# Side-chain substitutions in a minibinder for a helix-turn-helix protein

Target, a sigma factor-like helix-turn-helix DNA-binding protein from Megasphaera (possibly one domain of it): MTSKEYLHKVWMAPIRLKELEQEEQDIKEDILHLSATDYSVPRVSGGGCGGDTSDKIVRYMDARDKATTEWDYWINLRIQCREIIMGISCGDDTEIFQTVLKYRYLGHMQWEEIAVRMGYSYRRVTQIHGKALRAFEKSFERFPIISYG

Starting design, a 63-residue minibinder: EDYEEQEALSDEMWDIIENSPHVPAETRAAMGHALVAAATSYAATVESLRRLLAEFREIVRRA

This is the structural model for those sequences.
Amino acid sequence: MTSKEYLHKVWMAPIRLKELEQEEQDIKEDILHLSATDYSVPRVSGGGCGGDTSDKIVRYMDARDKATTEWDYWINLRIQCREIIMGISCGDDTEIFQTVLKYRYLGHMQWEEIAVRMGYSYRRVTQIHGKALRAFEKSFERFPIISYG
Amino acid sequence: EDYEEQEALSDEMWDIIENSPHVPAETRAAMGHALVAAATSYAATVESLRRLLAEFREIVRRA
Repeated sequence: MTSKEYLHKVWMAPIRLKELEQEEQDIKEDILHLSATDYSVPRVSGGGCGGDTSDKIVRYMDARDKATTEWDYWINLRIQCREIIMGISCGDDTEIFQTVLKYRYLGHMQWEEIAVRMGYSYRRVTQIHGKALRAFEKSFERFPIISYG
Repeated sequence: EDYEEQEALSDEMWDIIENSPHVPAETRAAMGHALVAAATSYAATVESLRRLLAEFREIVRRA
């Protein structure tokens, strides 16, 4: 996995985490509907009642466990990204590069807001970001579990 | 590695924006937004930036 591919995944993490949160809500609602005493025919080929309810519960528990595993993946990805950013060392520019990368990829901030917060023009932010990506790549290569791609 | 060439293409497009006062300010602002989006994209390539540069040159020529 390249450092650019890694940062793209980190960028996507809040979106994926929101999707998983909605899936968890949907699972909770399905469980609550299973507590209703009425039969549910559409998912039960052949039409038996009682036994098919336990099959539904097992499928819902499996889906919940998969969602939890994926949630942990996205959370750990962001935690590791912070460590890689903190590993950047470029002398006087270190804090500037770390700040741009944190704002963009961990804070999910738009470029307009980043420019305002840092007091830079659009042009300057683009230049800083390009240099920060190079510094990130060097730090990323020093994290062995990431470089096995 | 394409970082140096991508940076040079971005700088050239910023120079076009800043040195084209005959282009309406609203259009120059839209060019700046498009450049930022393209240059910071995960999928940015030298080729995609060269295509954007060609678009910038056409905008300036037609203004």

The site is helical and mixes charged and aromatic side chains. The binder's first helix runs along target R123, Q127, K131 and R134. Its second helix meets target W111, Y122 and H129, and the following loop reaches target H8.

All structures and binding effects here, however plausible, are computed rather than measured. Each round modifies the best design so far, and substitutions always refer to the binder.

## Round 1: E1Q and E18R

When E1Q and E18R are introduced, the predicted complex is much weaker, and both are dropped. Originally, binder E1 lies near the like-charged target E137, while E18 in the first helix forms a salt bridge with target R123. The variant has no reliable pose. Arginine facing arginine could be repulsive, but the paired substitutions cannot be judged separately.

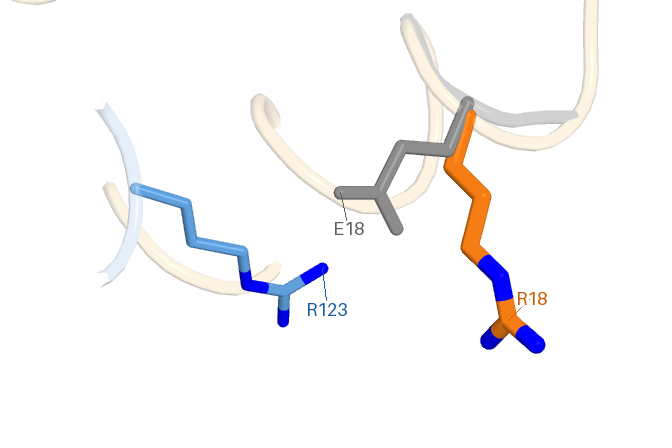
E18R near target R123, with the variant laid onto the earlier pose: old side chain gray, new one orange, target blue. Dashes in these pictures mark polar contacts in a single prediction; the description keeps to bonds found in a majority of the models.

## Round 2: D11W

D11W is predicted to fall far short of the starting design. In the first helix, D11 forms a salt bridge with target R123 and a hydrogen bond with Q127. Tryptophan brings bulk and no charge to this polar spot, which may explain why the variant cannot be confidently placed. D11 stays.

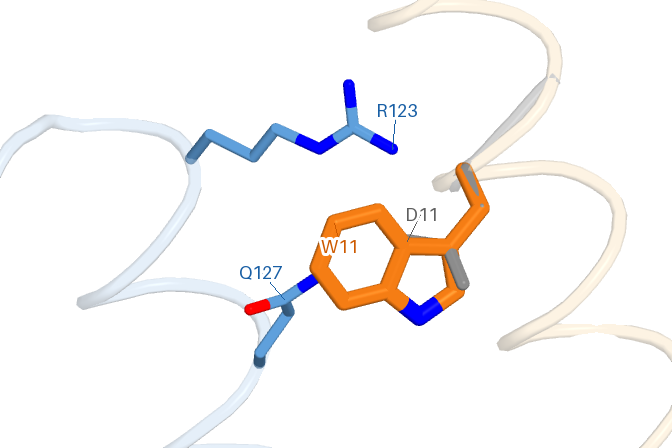
D11W near target R123 and Q127, overlaid on the earlier pose.

## Round 3: Y42K

Under Y42K, predicted binding is worse. Y42, in the loop after the second helix, rests against target H8. With lysine the pose becomes uncertain, perhaps because a flexible, charged chain replaces the ring's flat surface poorly. The substitution is discarded.

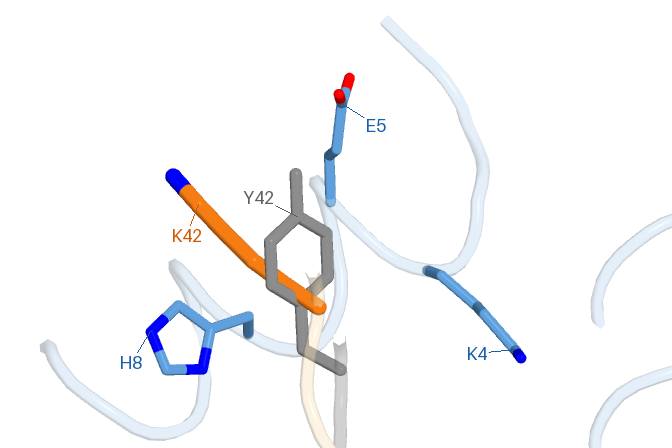
Y42K with target K4, E5 and H8.

## Round 4: V36E

With V36E, the modelled complex is far weaker. V36 in the second helix nestles against target W111 and Y122. No dependable pose emerges for glutamate, whose charge is probably costly to bury between these rings. Valine remains.

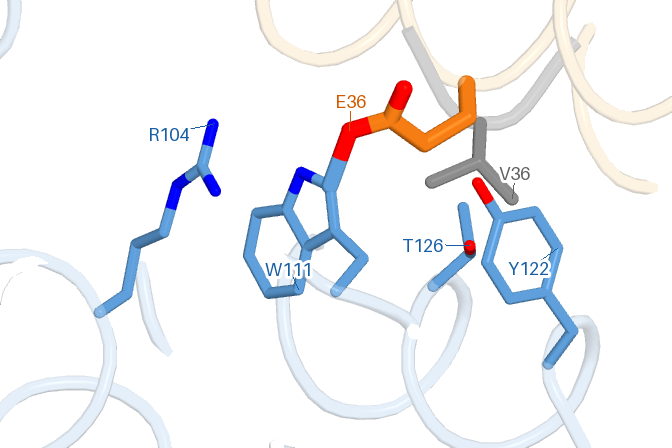
V36E with target R104, W111, Y122 and T126.

## Round 5: E7L

E7L is predicted to outperform the starting design and is carried forward. This first-helix position trades a salt bridge with target K131 for packing against Q127 and G130. Glycine leaves the helix surface exposed, and leucine plausibly covers it well. Elsewhere, the backbone of binder A44 gains a hydrogen bond to target K4.

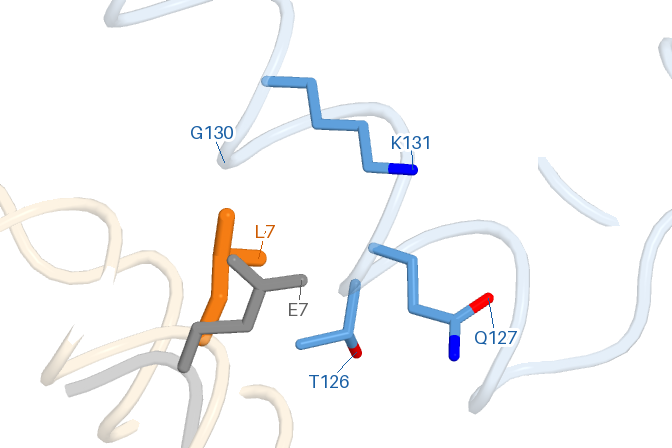
E7L with target T126, Q127, G130 and K131.

## Round 6: E4N

Under E4N, computed binding is much worse, so the substitution is set aside. In the best design so far, E4 in the first helix forms a salt bridge with target R134. Asparagine keeps a hydrogen bond to that arginine but is neutral, suggesting that the charge matters.

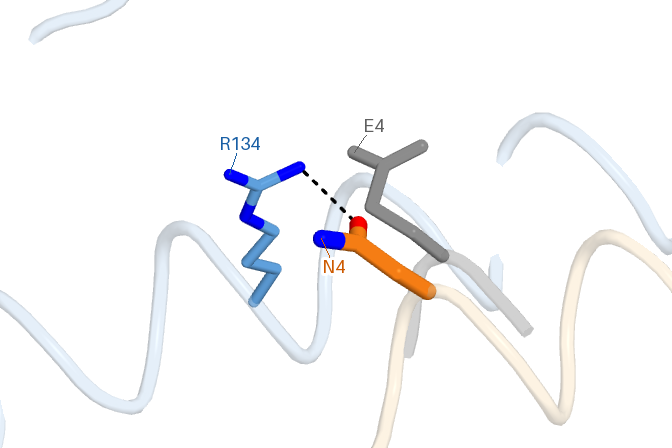
E4N beside target R134.

## Round 7: E4D

When E4D is introduced, the predicted complex is tighter, and D4 joins L7 in the design. Aspartate preserves the salt bridge with target R134. Its similarity in size to asparagine strengthens the case for charge. The contacts do not explain its advantage over glutamate, though a shorter chain may lose less freedom on binding.

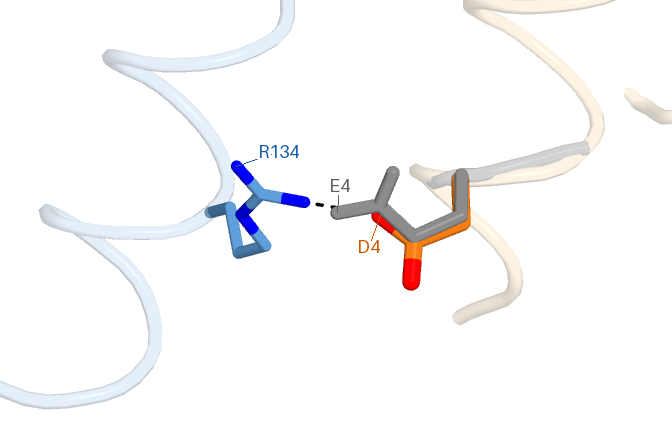
E4D beside target R134.

## Round 8: D11G

D11G is expected to bind far less well than the best design so far and is dropped. The salt bridge with target R123 dwindles to a marginal contact. Besides removing the charge, glycine may destabilize the first helix.

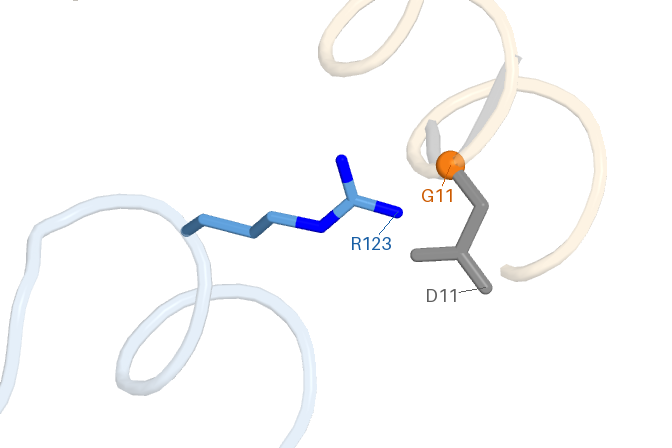
D11G beside target R123.

## Round 9: E1M

Under E1M, modelled binding is worse. At the binder's N-terminus, E1 now lies against target K4 and forms a salt bridge with it. Methionine only grazes target E137, and binder Y3 loses its own contact with E137. The charge pair may help position this end of the binder, and E1 is retained.

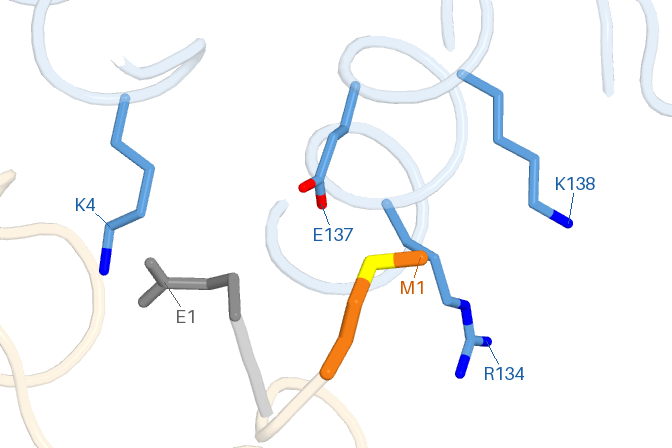
E1M with target K4, R134, E137 and K138.

## Round 10: D11K

With D11K, the predicted complex is much weaker and has no trustworthy pose. Lysine puts a positive charge where aspartate paired with target R123. D11 stays, and the results with tryptophan, glycine and lysine all fit a need for negative charge here.

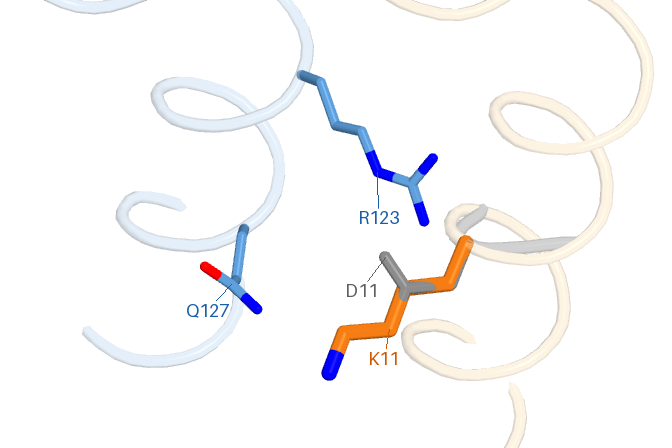
D11K near target R123 and Q127, overlaid on the earlier pose.

## Round 11: E1L

E1L is predicted to underperform the best design so far and is not kept. Leucine gives up the salt bridge with target K4 and finds no lasting partner, while binder Y3 again loses target E137. Hydrophobic side chains seem to gain little at this terminus.

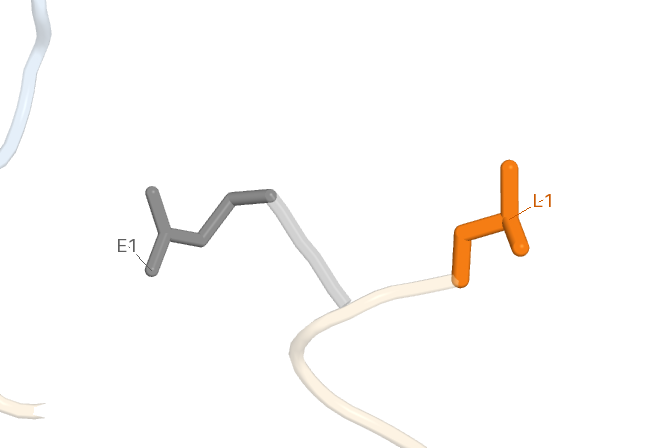
E1L, with the old binder laid onto the new pose and no target residue close enough to draw.

## Round 12: T40L

Under T40L, predicted binding is far worse, so threonine remains. T40 in the second helix touches target W111 and H129 and hydrogen-bonds to W111. Leucine touches both but cannot make that bond. Binder H33 also loses contact with target Y122, and V36 with W111, as though the larger side chain pushes the helix away.

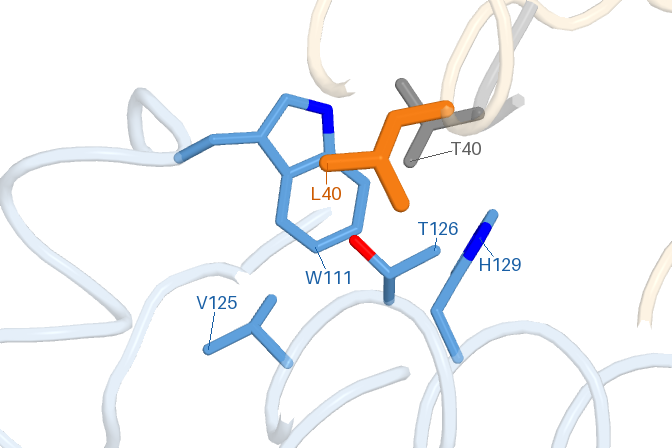
T40L with target W111, V125, T126 and H129.

## Round 13: Y42F

When Y42F is introduced, the modelled complex is tighter, and the substitution is adopted. Tyrosine contacts only target H8, whereas phenylalanine settles among target L7, H8, W11 and Y105. Removing the hydroxyl apparently lets the ring enter a largely hydrophobic pocket, which would also suit lysine poorly.

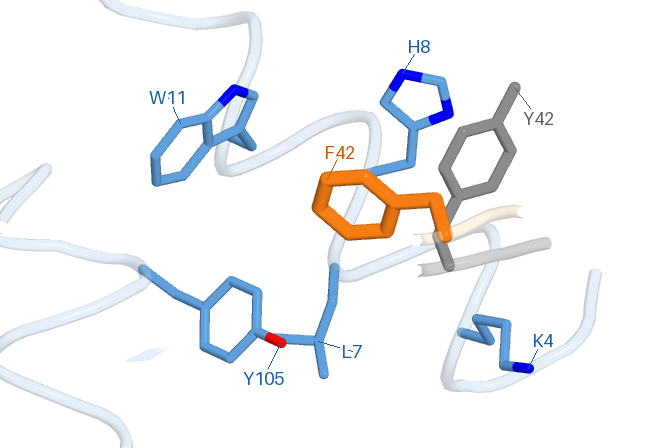
Y42F with target K4, L7, H8, W11 and Y105.

## Round 14: Y3F

Y3F is predicted to trail the best design so far by a wide margin. Both rings, early in the first helix, lie against target L133, R134 and E137. However, binder E1 loses a backbone hydrogen bond to target E137, and binder L7 loses contact with target K131. The local contacts do not reveal why the hydroxyl matters. Y3 stays.

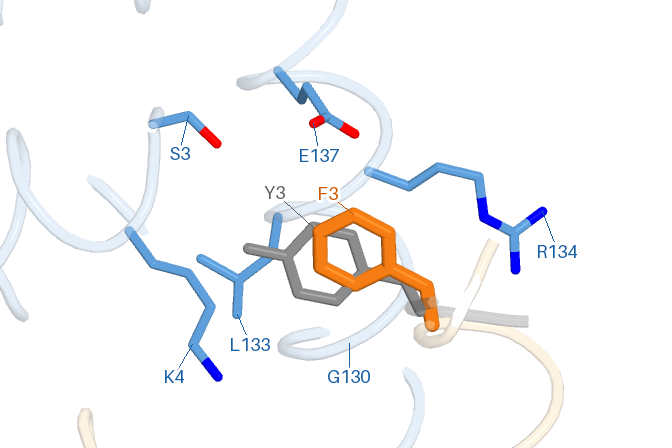
Y3F with target S3, K4, G130, L133, R134 and E137.

## Round 15: V36N

Under V36N, computed binding is much worse, and valine is kept. Asparagine still meets target W111 and adds a hydrogen bond to T126, but loses Y122. Binder E1 also loses its backbone bond to target E137, and binder L7 parts from target Q127 and K131. As with glutamate, polarity seems unwelcome beside these rings.

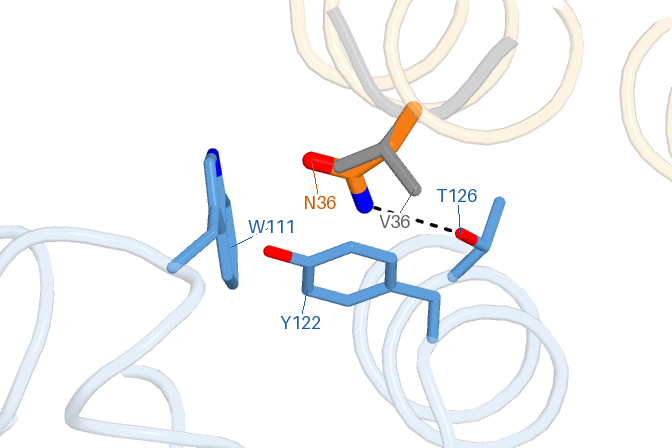
V36N with target W111, Y122 and T126.

## Round 16: E1N

With E1N, the predicted complex is far weaker. Glutamate's salt bridge with target K4 and backbone bond to E137 disappear, as does binder L7's contact with target K131. Asparagine makes no persistent contact, so relieving the like-charge proximity to E137 apparently does not compensate. E1 remains.

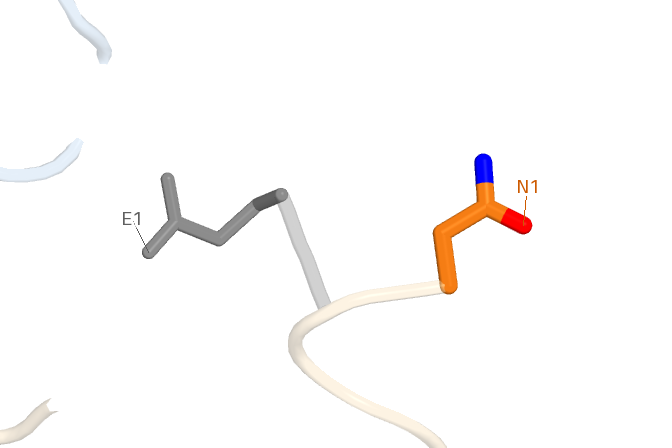
E1N, with the old binder laid onto the new pose and no target residue within drawing range.

## Round 17: D4S

D4S is expected to perform far below the best design so far and is discarded. Serine reduces the salt bridge with target R134 to a hydrogen bond, echoing asparagine. Binder E1 loses its backbone bond to target E137, Y3 its contact with E137, and L7 its contact with K131. The charge at position 4 may anchor this whole stretch.

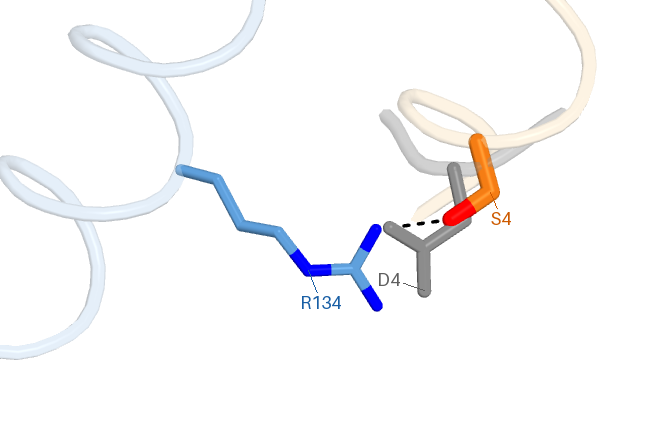
D4S beside target R134.

## Round 18: D2N and S10T

Under D2N and S10T together, predicted binding is better, and both are kept. Position 2, in the N-terminal loop, has no stable target contact before or after. Position 10, in the first helix, only brushes target T126 with either side chain. Yet binder W14 gains a hydrogen bond to T126, and V36 gains packing against it. The effect may be indirect, and neither substitution can be credited alone.

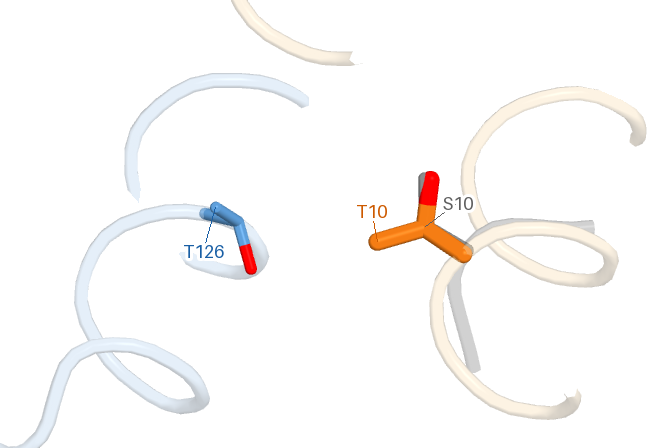
S10T beside target T126.

## What this target wants from a binder

The best design overall carries D2N, E4D, E7L, S10T and Y42F. It has a confidently modelled interface and is predicted to bind far better than the starting design.

Final design: ENYDEQLALTDEMWDIIENSPHVPAETRAAMGHALVAAATSFAATVESLRRLLAEFREIVRRA

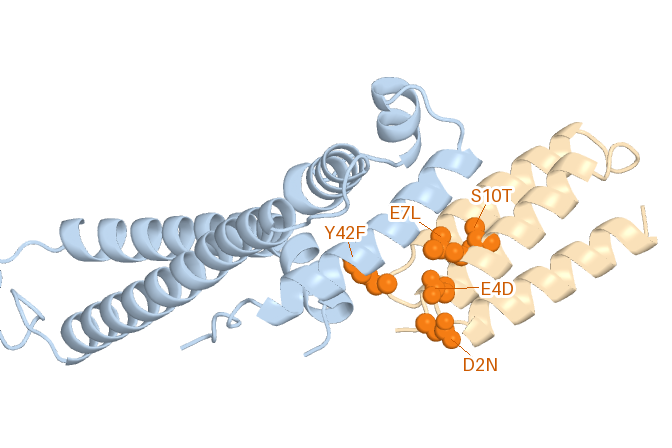
The final complex, with the target pale blue, the binder pale orange and side chains that differ from the start as orange spheres.

The predictions favor acidic binder residues facing the target's basic ones: E1 with K4, D4 with R134, and D11 with R123. Binder D15 and E18 also pair with R123, and W14 lies against target Y122 and R123, although none of these three is tested alone.

They also favor well-fitted nonpolar side chains: binder L7 over target G130, V36 against target W111 and Y122, and F42 among target L7, H8, W11 and Y105. Two hydroxyl-bearing residues appear worth keeping: the small T40, hydrogen-bonded to target W111, and Y3, against target L133, R134 and E137.

The changes to avoid, by these predictions, are removing the negative charge at binder positions 1, 4 or 11, making position 36 polar, placing leucine at 40 or lysine at 42, and stripping the hydroxyl from Y3.